Designing a minibinder for Ordospora tubulin-specific chaperone A

Target, tubulin-specific chaperone A from Ordospora: MTEIKHSVAEKASARLEKEKLFYEEELRSLQQKASSFCDSTDKYTKALIQEQINETNKALDAVDLKIKEFSLTQGEK

Starting binder, 89 residues: SEERRERLIEKAIRLLEQLERLVEQGRSEEAAEVFEEIVSILEKLASEAQRSAAKRYYRRFKAAPPRSKPHAKEVISMLRTVILVIAAQ

Folding the sequences together gives this model.
Amino acid sequence: MTEIKHSVAEKASARLEKEKLFYEEELRSLQQKASSFCDSTDKYTKALIQEQINETNKALDAVDLKIKEFSLTQGEK
Amino acid sequence: SEERRERLIEKAIRLLEQLERLVEQGRSEEAAEVFEEIVSILEKLASEAQRSAAKRYYRRFKAAPPRSKPHAKEVISMLRTVILVIAAQ
Repeated sequence: MTEIKHSVAEKASARLEKEKLFYEEELRSLQQKASSFCDSTDKYTKALIQEQINETNKALDAVDLKIKEFSLTQGEK
Repeated sequence: SEERRERLIEKAIRLLEQLERLVEQGRSEEAAEVFEEIVSILEKLASEAQRSAAKRYYRRFKAAPPRSKPHAKEVISMLRTVILVIAAQ
């Protein structure tokens, strides 16, 4: 039964790492769009992209904390 | 149920296609109504999601109803991604 418990934790960590990569790619895309802003850029578009950057950073922070939580749990004796 | 979930996903996809057409036609009030209907479906699907990842992904979604064509393009792109993420779980 120890093997089953280890496998579940490894699957959960792998899903979190995949989620992190997804958010990192989205963040890169959003930042690229933001780097193209100019005075003529639609103000609603600017607000949306900036808000999504903020929310994506929050999501990355949350995923990083969860990954750290799994690592600390597995490392403790 | 899974059948109900699939019907809601299909409906969200149809509404997203309708939203795209309404924005292209400049029918702003109708587009806002369809946008709100899509959001209502996605909130229901996210609240019923079993995986934390789908719930987390939806919570980062902060789009408002389309306000201009460039803004609408980004809103529709984000909605499409949310639907795909929810459908993939």

The site is mostly helical. It offers aromatic rings at target Phe22 and Tyr23 and a nonpolar patch at Tyr44, Leu48 and Ile49, among polar groups such as Glu19, Glu26, Lys33, Asp42 and Gln52. The binder faces it with helices 3 and 4 and the loop between them.

All structures and binding outcomes here come from computational predictions of the complex, not from measurements. Each design is built on and compared with the baseline, the best design so far, and its substitutions are kept only if it becomes the new baseline.

What does Y57F do in binder helix 3?

Result: Computed binding goes down sharply. Binder Tyr57 rests against target Phe22, Tyr23 and Glu26 and hydrogen-bonds to Glu26. With phenylalanine the binder cannot be placed reliably, which suggests that the hydroxyl helps anchor the ring beside this acidic residue.

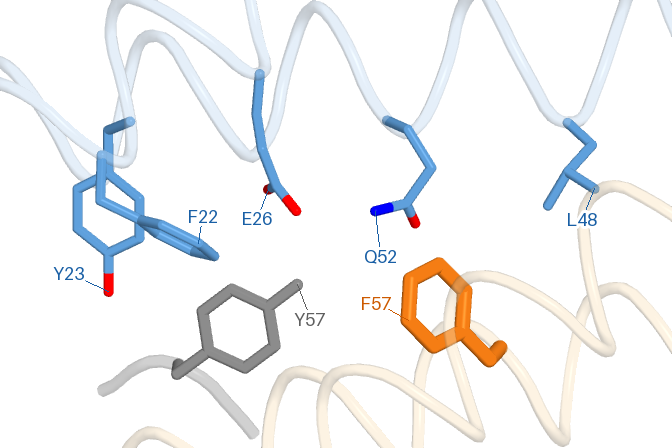
Y57F overlaid on the baseline pose, with the old side chain gray, the new one orange and target residues, including Phe22, Tyr23 and Glu26, blue. Throughout, dashed lines are the polar contacts of just the one model drawn; the text counts only contacts that most of the models share.

How does R51Y, also in helix 3, fare?

Result: It is predicted to be strongly deleterious. Binder Arg51 lies near target Arg15, so removing its positive charge might seem helpful, yet the modelled complex becomes uncertain. The contacts do not explain this.

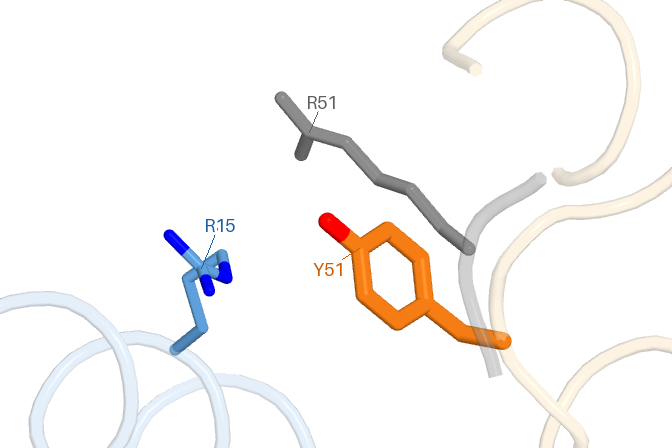
R51Y overlaid on the baseline pose, beside target Arg15.

What if helix 3 takes R51K, R56M and K62V together?

Result: This design is expected to be a much weaker binder. Lys51 keeps the charge near target Arg15, but methionine cannot reproduce the salt bridge from binder Arg56 to target Glu19, and valine replaces a lysine lying against target Glu51 and Glu55. No dependable pose emerges, perhaps because less positive charge faces an acidic surface.

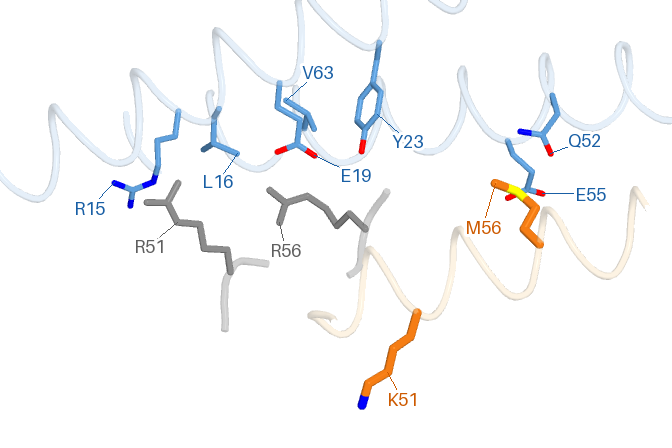
R56M and R51K overlaid on the baseline pose, near target Arg15, Glu19 and Tyr23.

What about R51F and A63G in helix 3, with E74I in helix 4?

Result: Computed binding falls steeply, and the binder's placement is unclear. Binder Glu74 touches target Ile49 and forms a salt bridge with Lys33, which isoleucine cannot make. Glycine may also loosen helix 3, and Arg51 is replaced again, so the cause is not isolated.

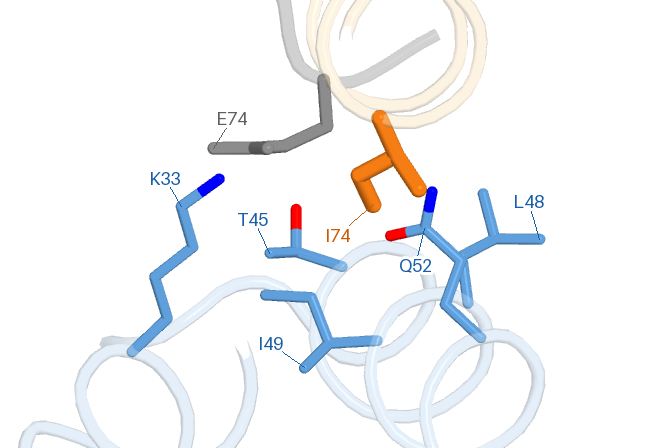
E74I with target Lys33, Leu48 and Ile49.

What happens with A63R alone in helix 3?

Result: A much weaker binder is expected. Binder Ala63 only grazes target Leu48, and with arginine there is no convincing model of the complex. The long, charged side chain may fit poorly beside that leucine.

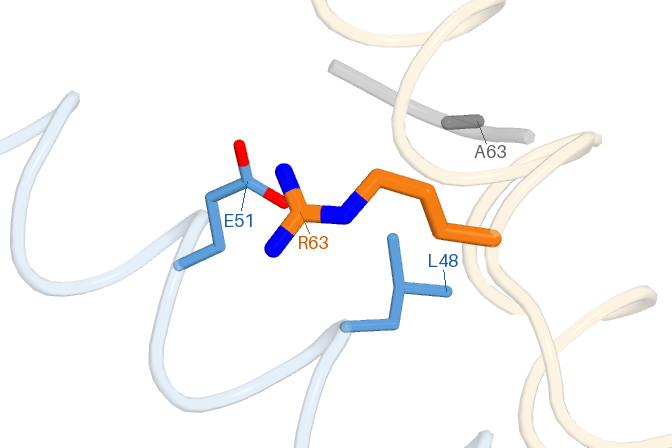
A63R overlaid on the baseline pose, near target Leu48 and Glu51.

How does A63E do alongside H71Q and E74A in helix 4?

Result: The combination is predicted to be strongly deleterious, and the pose is unresolved. It puts a charge near target Leu48, removes the binder His71 ring from target Tyr44 and Leu48, and gives up the salt bridge to target Lys33. Any of these could contribute.

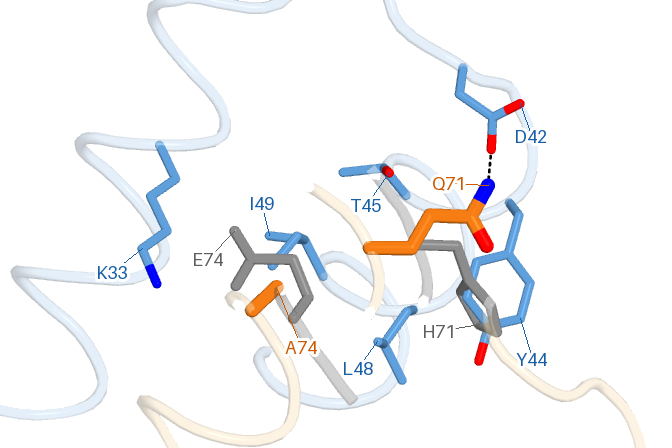
H71Q and E74A with target Lys33, Tyr44 and Leu48.

What does V85F do in helix 4?

Result: Computed binding goes up, and V85F enters the baseline. Both valine and phenylalanine touch target Phe22, but the larger aromatic side chain probably covers that ring better. Elsewhere, binder Arg51 comes into contact with target Arg15.

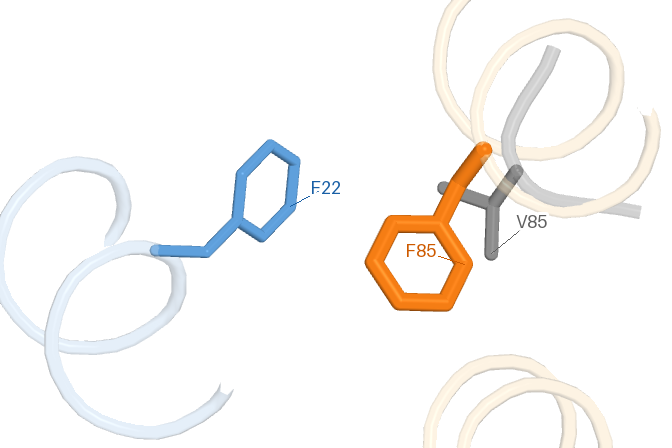
V85F beside target Phe22.

How does P70Q, early in helix 4, affect the design?

Result: It is predicted to be strongly deleterious. Binder Pro70 rests on target Asp42, whereas glutamine also reaches Thr41 and Thr45 and hydrogen-bonds to the Asp42 backbone. Further off, binder Thr81 gains contact with target Phe22, but binder Tyr57 loses a backbone hydrogen bond with target Tyr23, and binder Arg51 stops touching target Arg15. Those losses, or the loss of proline's rigidity, may outweigh the gains.

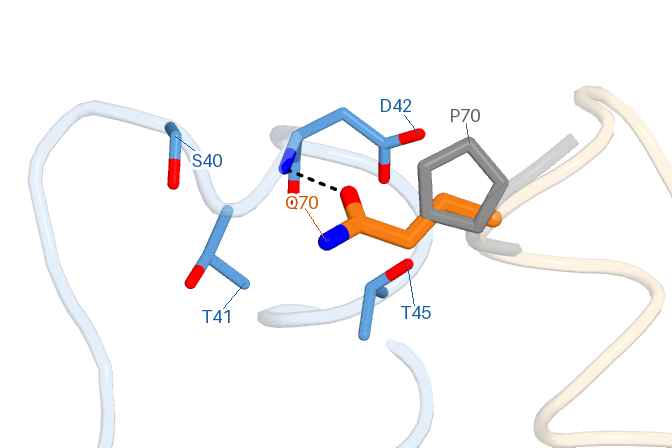
P70Q with target Thr41, Asp42 and Thr45.

What about H71A, one residue along?

Result: Computed binding drops a long way. Alanine keeps the contact with target Tyr44 and the backbone hydrogen bond with Thr45, but lacks histidine's reach to Leu48. The binder shifts, bringing its Ala49 onto target Glu19 and Tyr23 and breaking its Arg56 salt bridge with Glu19. The histidine ring may help hold this baseline's pose.

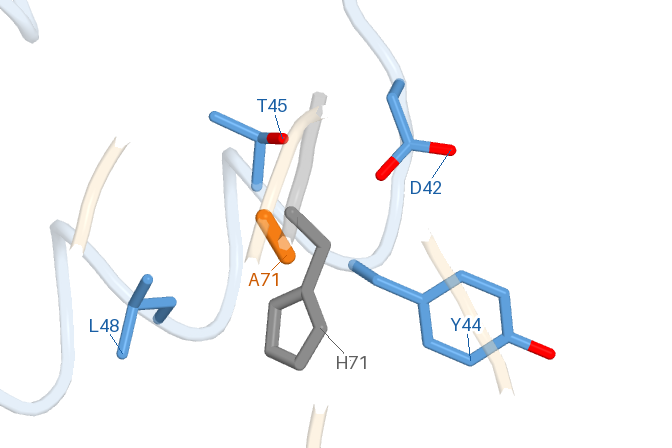
H71A with target Tyr44, Thr45 and Leu48.

What follows from R60F in helix 3?

Result: The design is expected to bind much more weakly. Binder Arg60 lies against target Tyr23 and Glu55, forms a salt bridge with Glu26 and hydrogen-bonds to Thr56. Phenylalanine offers neither charge nor a side-chain donor, a likely reason that no reliable pose is found.

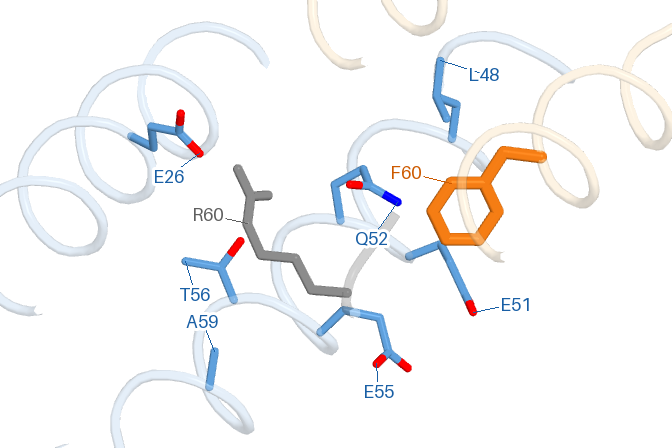
R60F overlaid on the baseline pose, near target Glu26, Glu55 and Thr56.

What if R51Y and E74D are combined with R67H in the loop?

Result: Computed binding goes far down, and the arrangement of the chains is uncertain. Binder Arg67 leans on target Tyr44 in the baseline, and the shorter Asp74 may struggle to reach target Lys33. However, R51Y alone is damaging in the starting design and could suffice here.

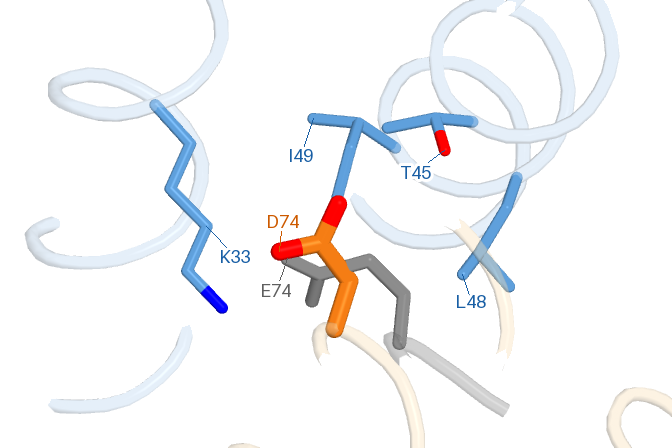
E74D with target Lys33, Thr45 and Ile49.

What if L45V in helix 2 is combined with R67K and P70Q?

Result: This design is expected to be a stronger binder, and all three substitutions join V85F in the baseline. Binder Gln70 touches target Thr41 and Thr45 and hydrogen-bonds to the Asp42 backbone. Binder Lys67 gives up arginine's contact with target Tyr44, and position 45 has no lasting target contact before or after.

The binder also repositions: its Ala49 settles against target Glu19, Phe22 and Tyr23, its Arg51 leaves the like-charged target Arg15, and its Arg56 parts from target Glu19. Since P70Q alone is predicted to be deleterious, the gain seems to depend on one or both accompanying substitutions, perhaps through this new pose.

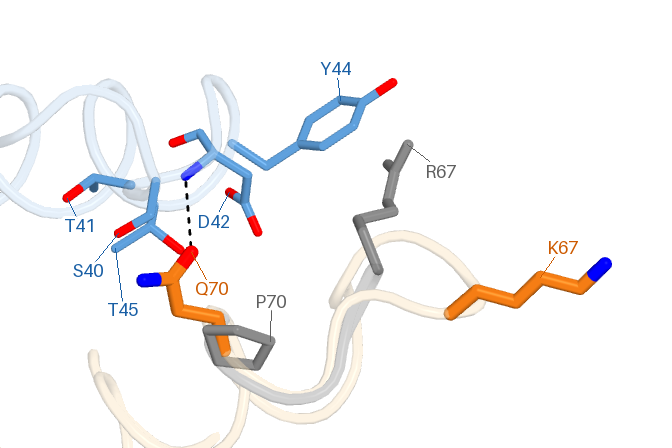
P70Q and R67K with target Thr41, Asp42, Tyr44 and Thr45.

How do L16A in helix 1, R60H in helix 3 and P65V in the loop fare together?

Result: They are predicted to be strongly deleterious. Binder Arg60 now forms a salt bridge with target Glu51, which histidine trades for a hydrogen bond to Gln52. Valine loses the contact of binder Pro65 with target Tyr44, and binder Ser68 and Gln70 lose their hydrogen bonds to target Asp42, suggesting a disturbed loop. Position 16 has no persistent target contact, so any effect there is probably indirect.

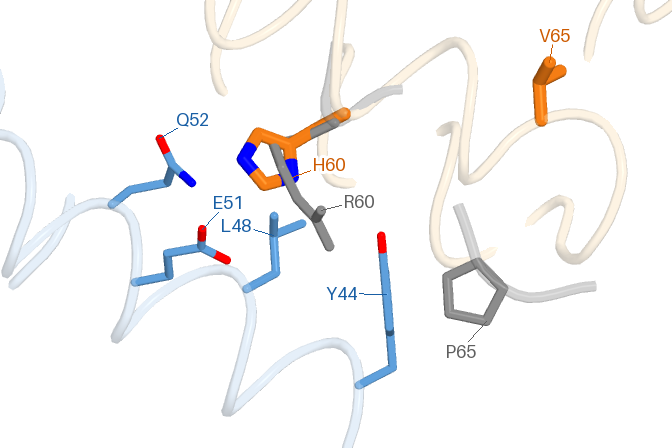
R60H and P65V with target Tyr44, Leu48, Glu51 and Gln52.

What does H71A do on the present baseline?

Result: It is predicted to be neutral and is not kept. Alanine again holds on to target Tyr44 and Thr45 while losing Leu48, and binder Glu74 slips off target Thr45. This time the binder stays in place, so the present pose may depend less on the histidine ring.

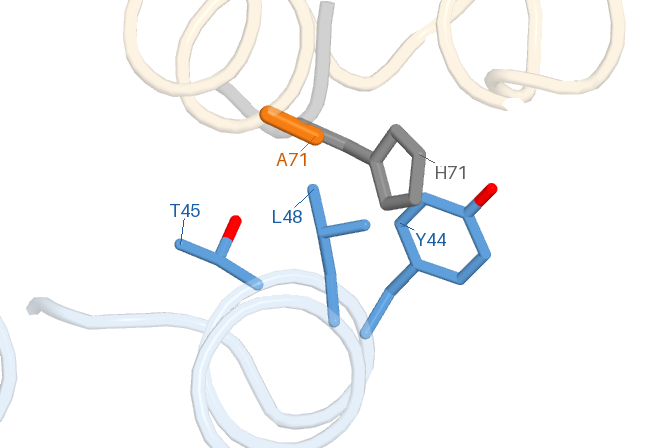
H71A beside target Tyr44, Thr45 and Leu48.

And R60H by itself?

Result: Computed binding goes down. Histidine still touches target Leu48, but a hydrogen bond to Gln52 appears to be a poor exchange for the Glu51 salt bridge. Binder Lys67 also replaces Pro65 against target Tyr44. The drop is smaller than with L16A and P65V added, suggesting that one or both carry a further cost.

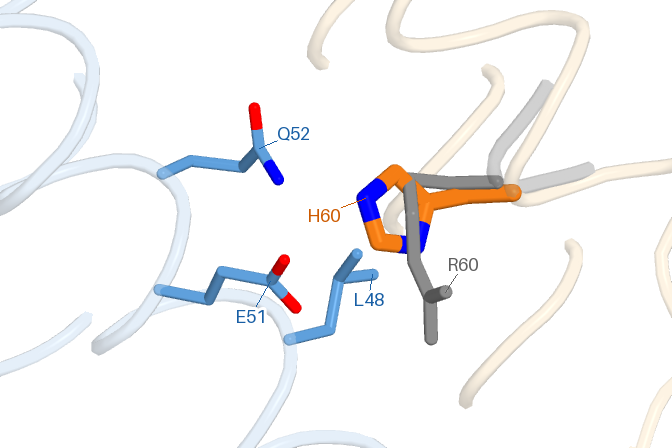
R60H with target Leu48, Glu51 and Gln52.

What comes of A49M in helix 3, with Q70H and V75Y in helix 4?

Result: A far weaker binder is expected, with no trustworthy pose. Binder Ala49 sits against target Glu19, Phe22 and Tyr23, and binder Val75 against target Leu48, so larger side chains may crowd both spots. Histidine may also miss glutamine's hydrogen bond to target Asp42. These effects cannot be separated.

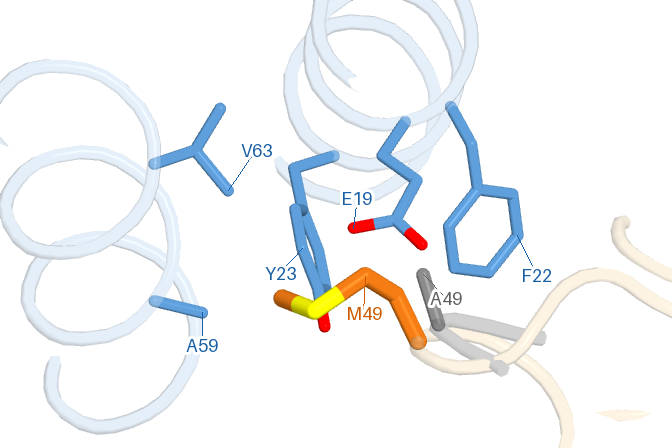
A49M overlaid on the baseline pose, near target Glu19, Phe22 and Tyr23.

What is the effect of M78Q in helix 4?

Result: Computed binding falls sharply, and the binder finds no well-defined position. Its Met78 nestles among target Leu30, Leu48, Ile49 and Gln52. Glutamine is similar in size, but its polar amide is probably costly to bury in this largely hydrophobic patch.

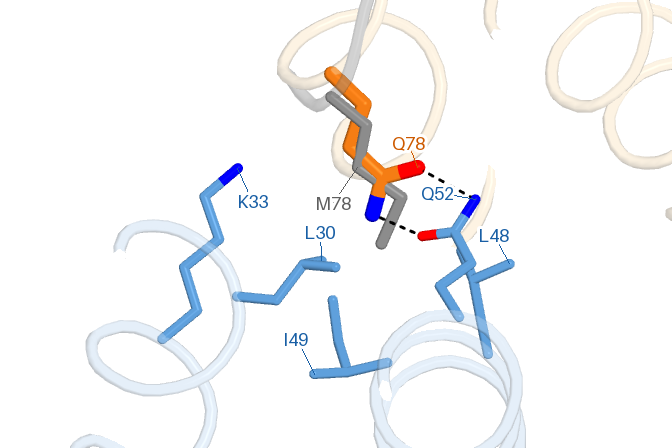
M78Q with target Leu30, Leu48, Ile49 and Gln52.

How do P65V, H71A and E74I fare together?

Result: Computed binding is about unchanged, and the baseline stays. Binder Val65 leaves target Tyr44, though Ala71 still touches it, and binder Ile74 contacts target Lys33 and Ile49 without a salt bridge. Binder Arg56 loses its bonds to target Glu26 and Gln52, while binder Arg60 gains bonds to target Gln52 and Glu55, and binder Ala64 meets target Tyr44. Gains and losses may cancel.

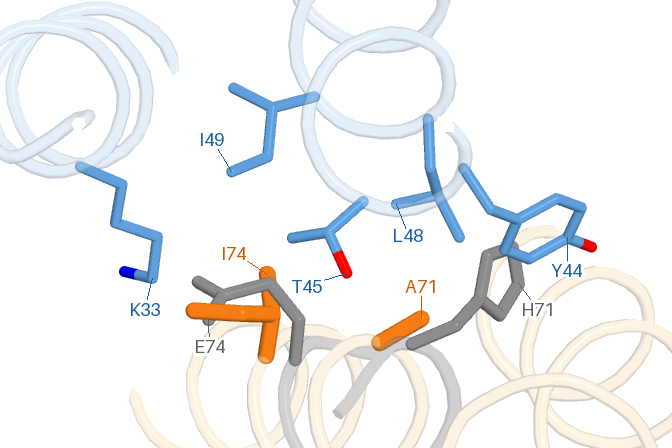
E74I and H71A with target Lys33, Tyr44, Thr45 and Ile49.

What does K44E do in binder helix 2?

Result: The charge reversal is predicted to be neutral and is not carried forward. Neither side chain consistently touches the target, which probably explains the indifference.

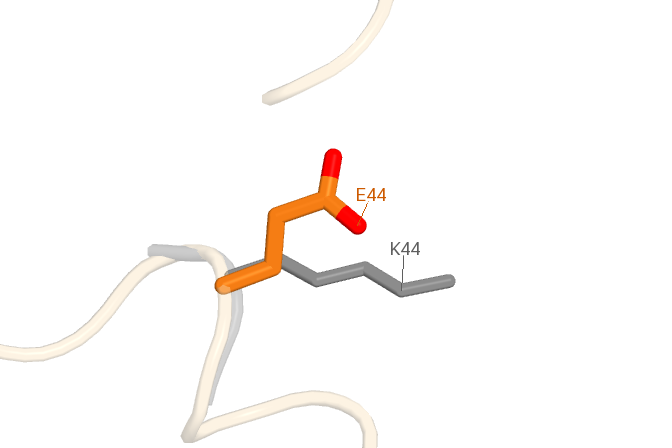
K44E, with no target residue near enough to be drawn.

The best design overall carries L45V, R67K, P70Q and V85F. Its modelled interface is confident, and it is expected to be a much stronger binder than the starting design.

Final sequence: SEERRERLIEKAIRLLEQLERLVEQGRSEEAAEVFEEIVSILEKVASEAQRSAAKRYYRRFKAAPPKSKQHAKEVISMLRTVILFIAAQ

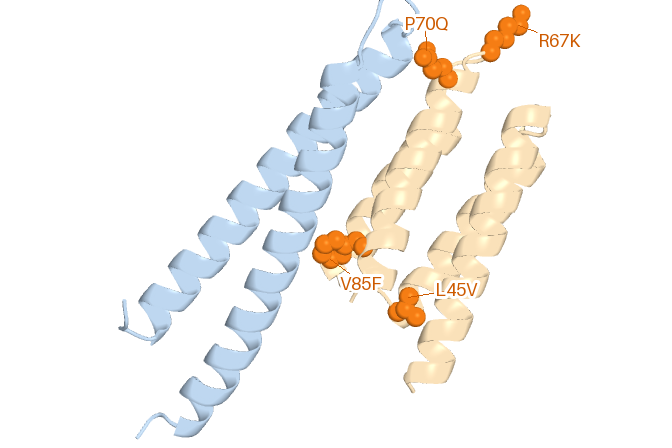
The whole final complex, with the target pale blue, the binder pale orange and the side chains changed by L45V, R67K, P70Q and V85F as orange spheres.

For this target, the predictions favor hydrophobic side chains on binder helix 4: an aromatic ring at 85 against target Phe22, and methionine at 78 among target Leu30, Leu48 and Ile49. On helix 3 they favor partners for the target's glutamates, namely tyrosine at 57 for Glu26 and arginine at 60, which pairs with Glu51 in the final pose. Arginine at 56 and compact side chains at 49 and 75 also look suitable, though that evidence comes from combined substitutions.

Other preferences depend on context. Binder Gln70 reaches the target's Asp42 loop but is favored only in the company of L45V and R67K, while binder His71 and Glu74 appear more replaceable in the final pose. The predictions argue against a polar amide at 78, losing the hydroxyl at 57 or the charge at 60, and, at least in the starting pose, tyrosine at 51 or arginine at 63.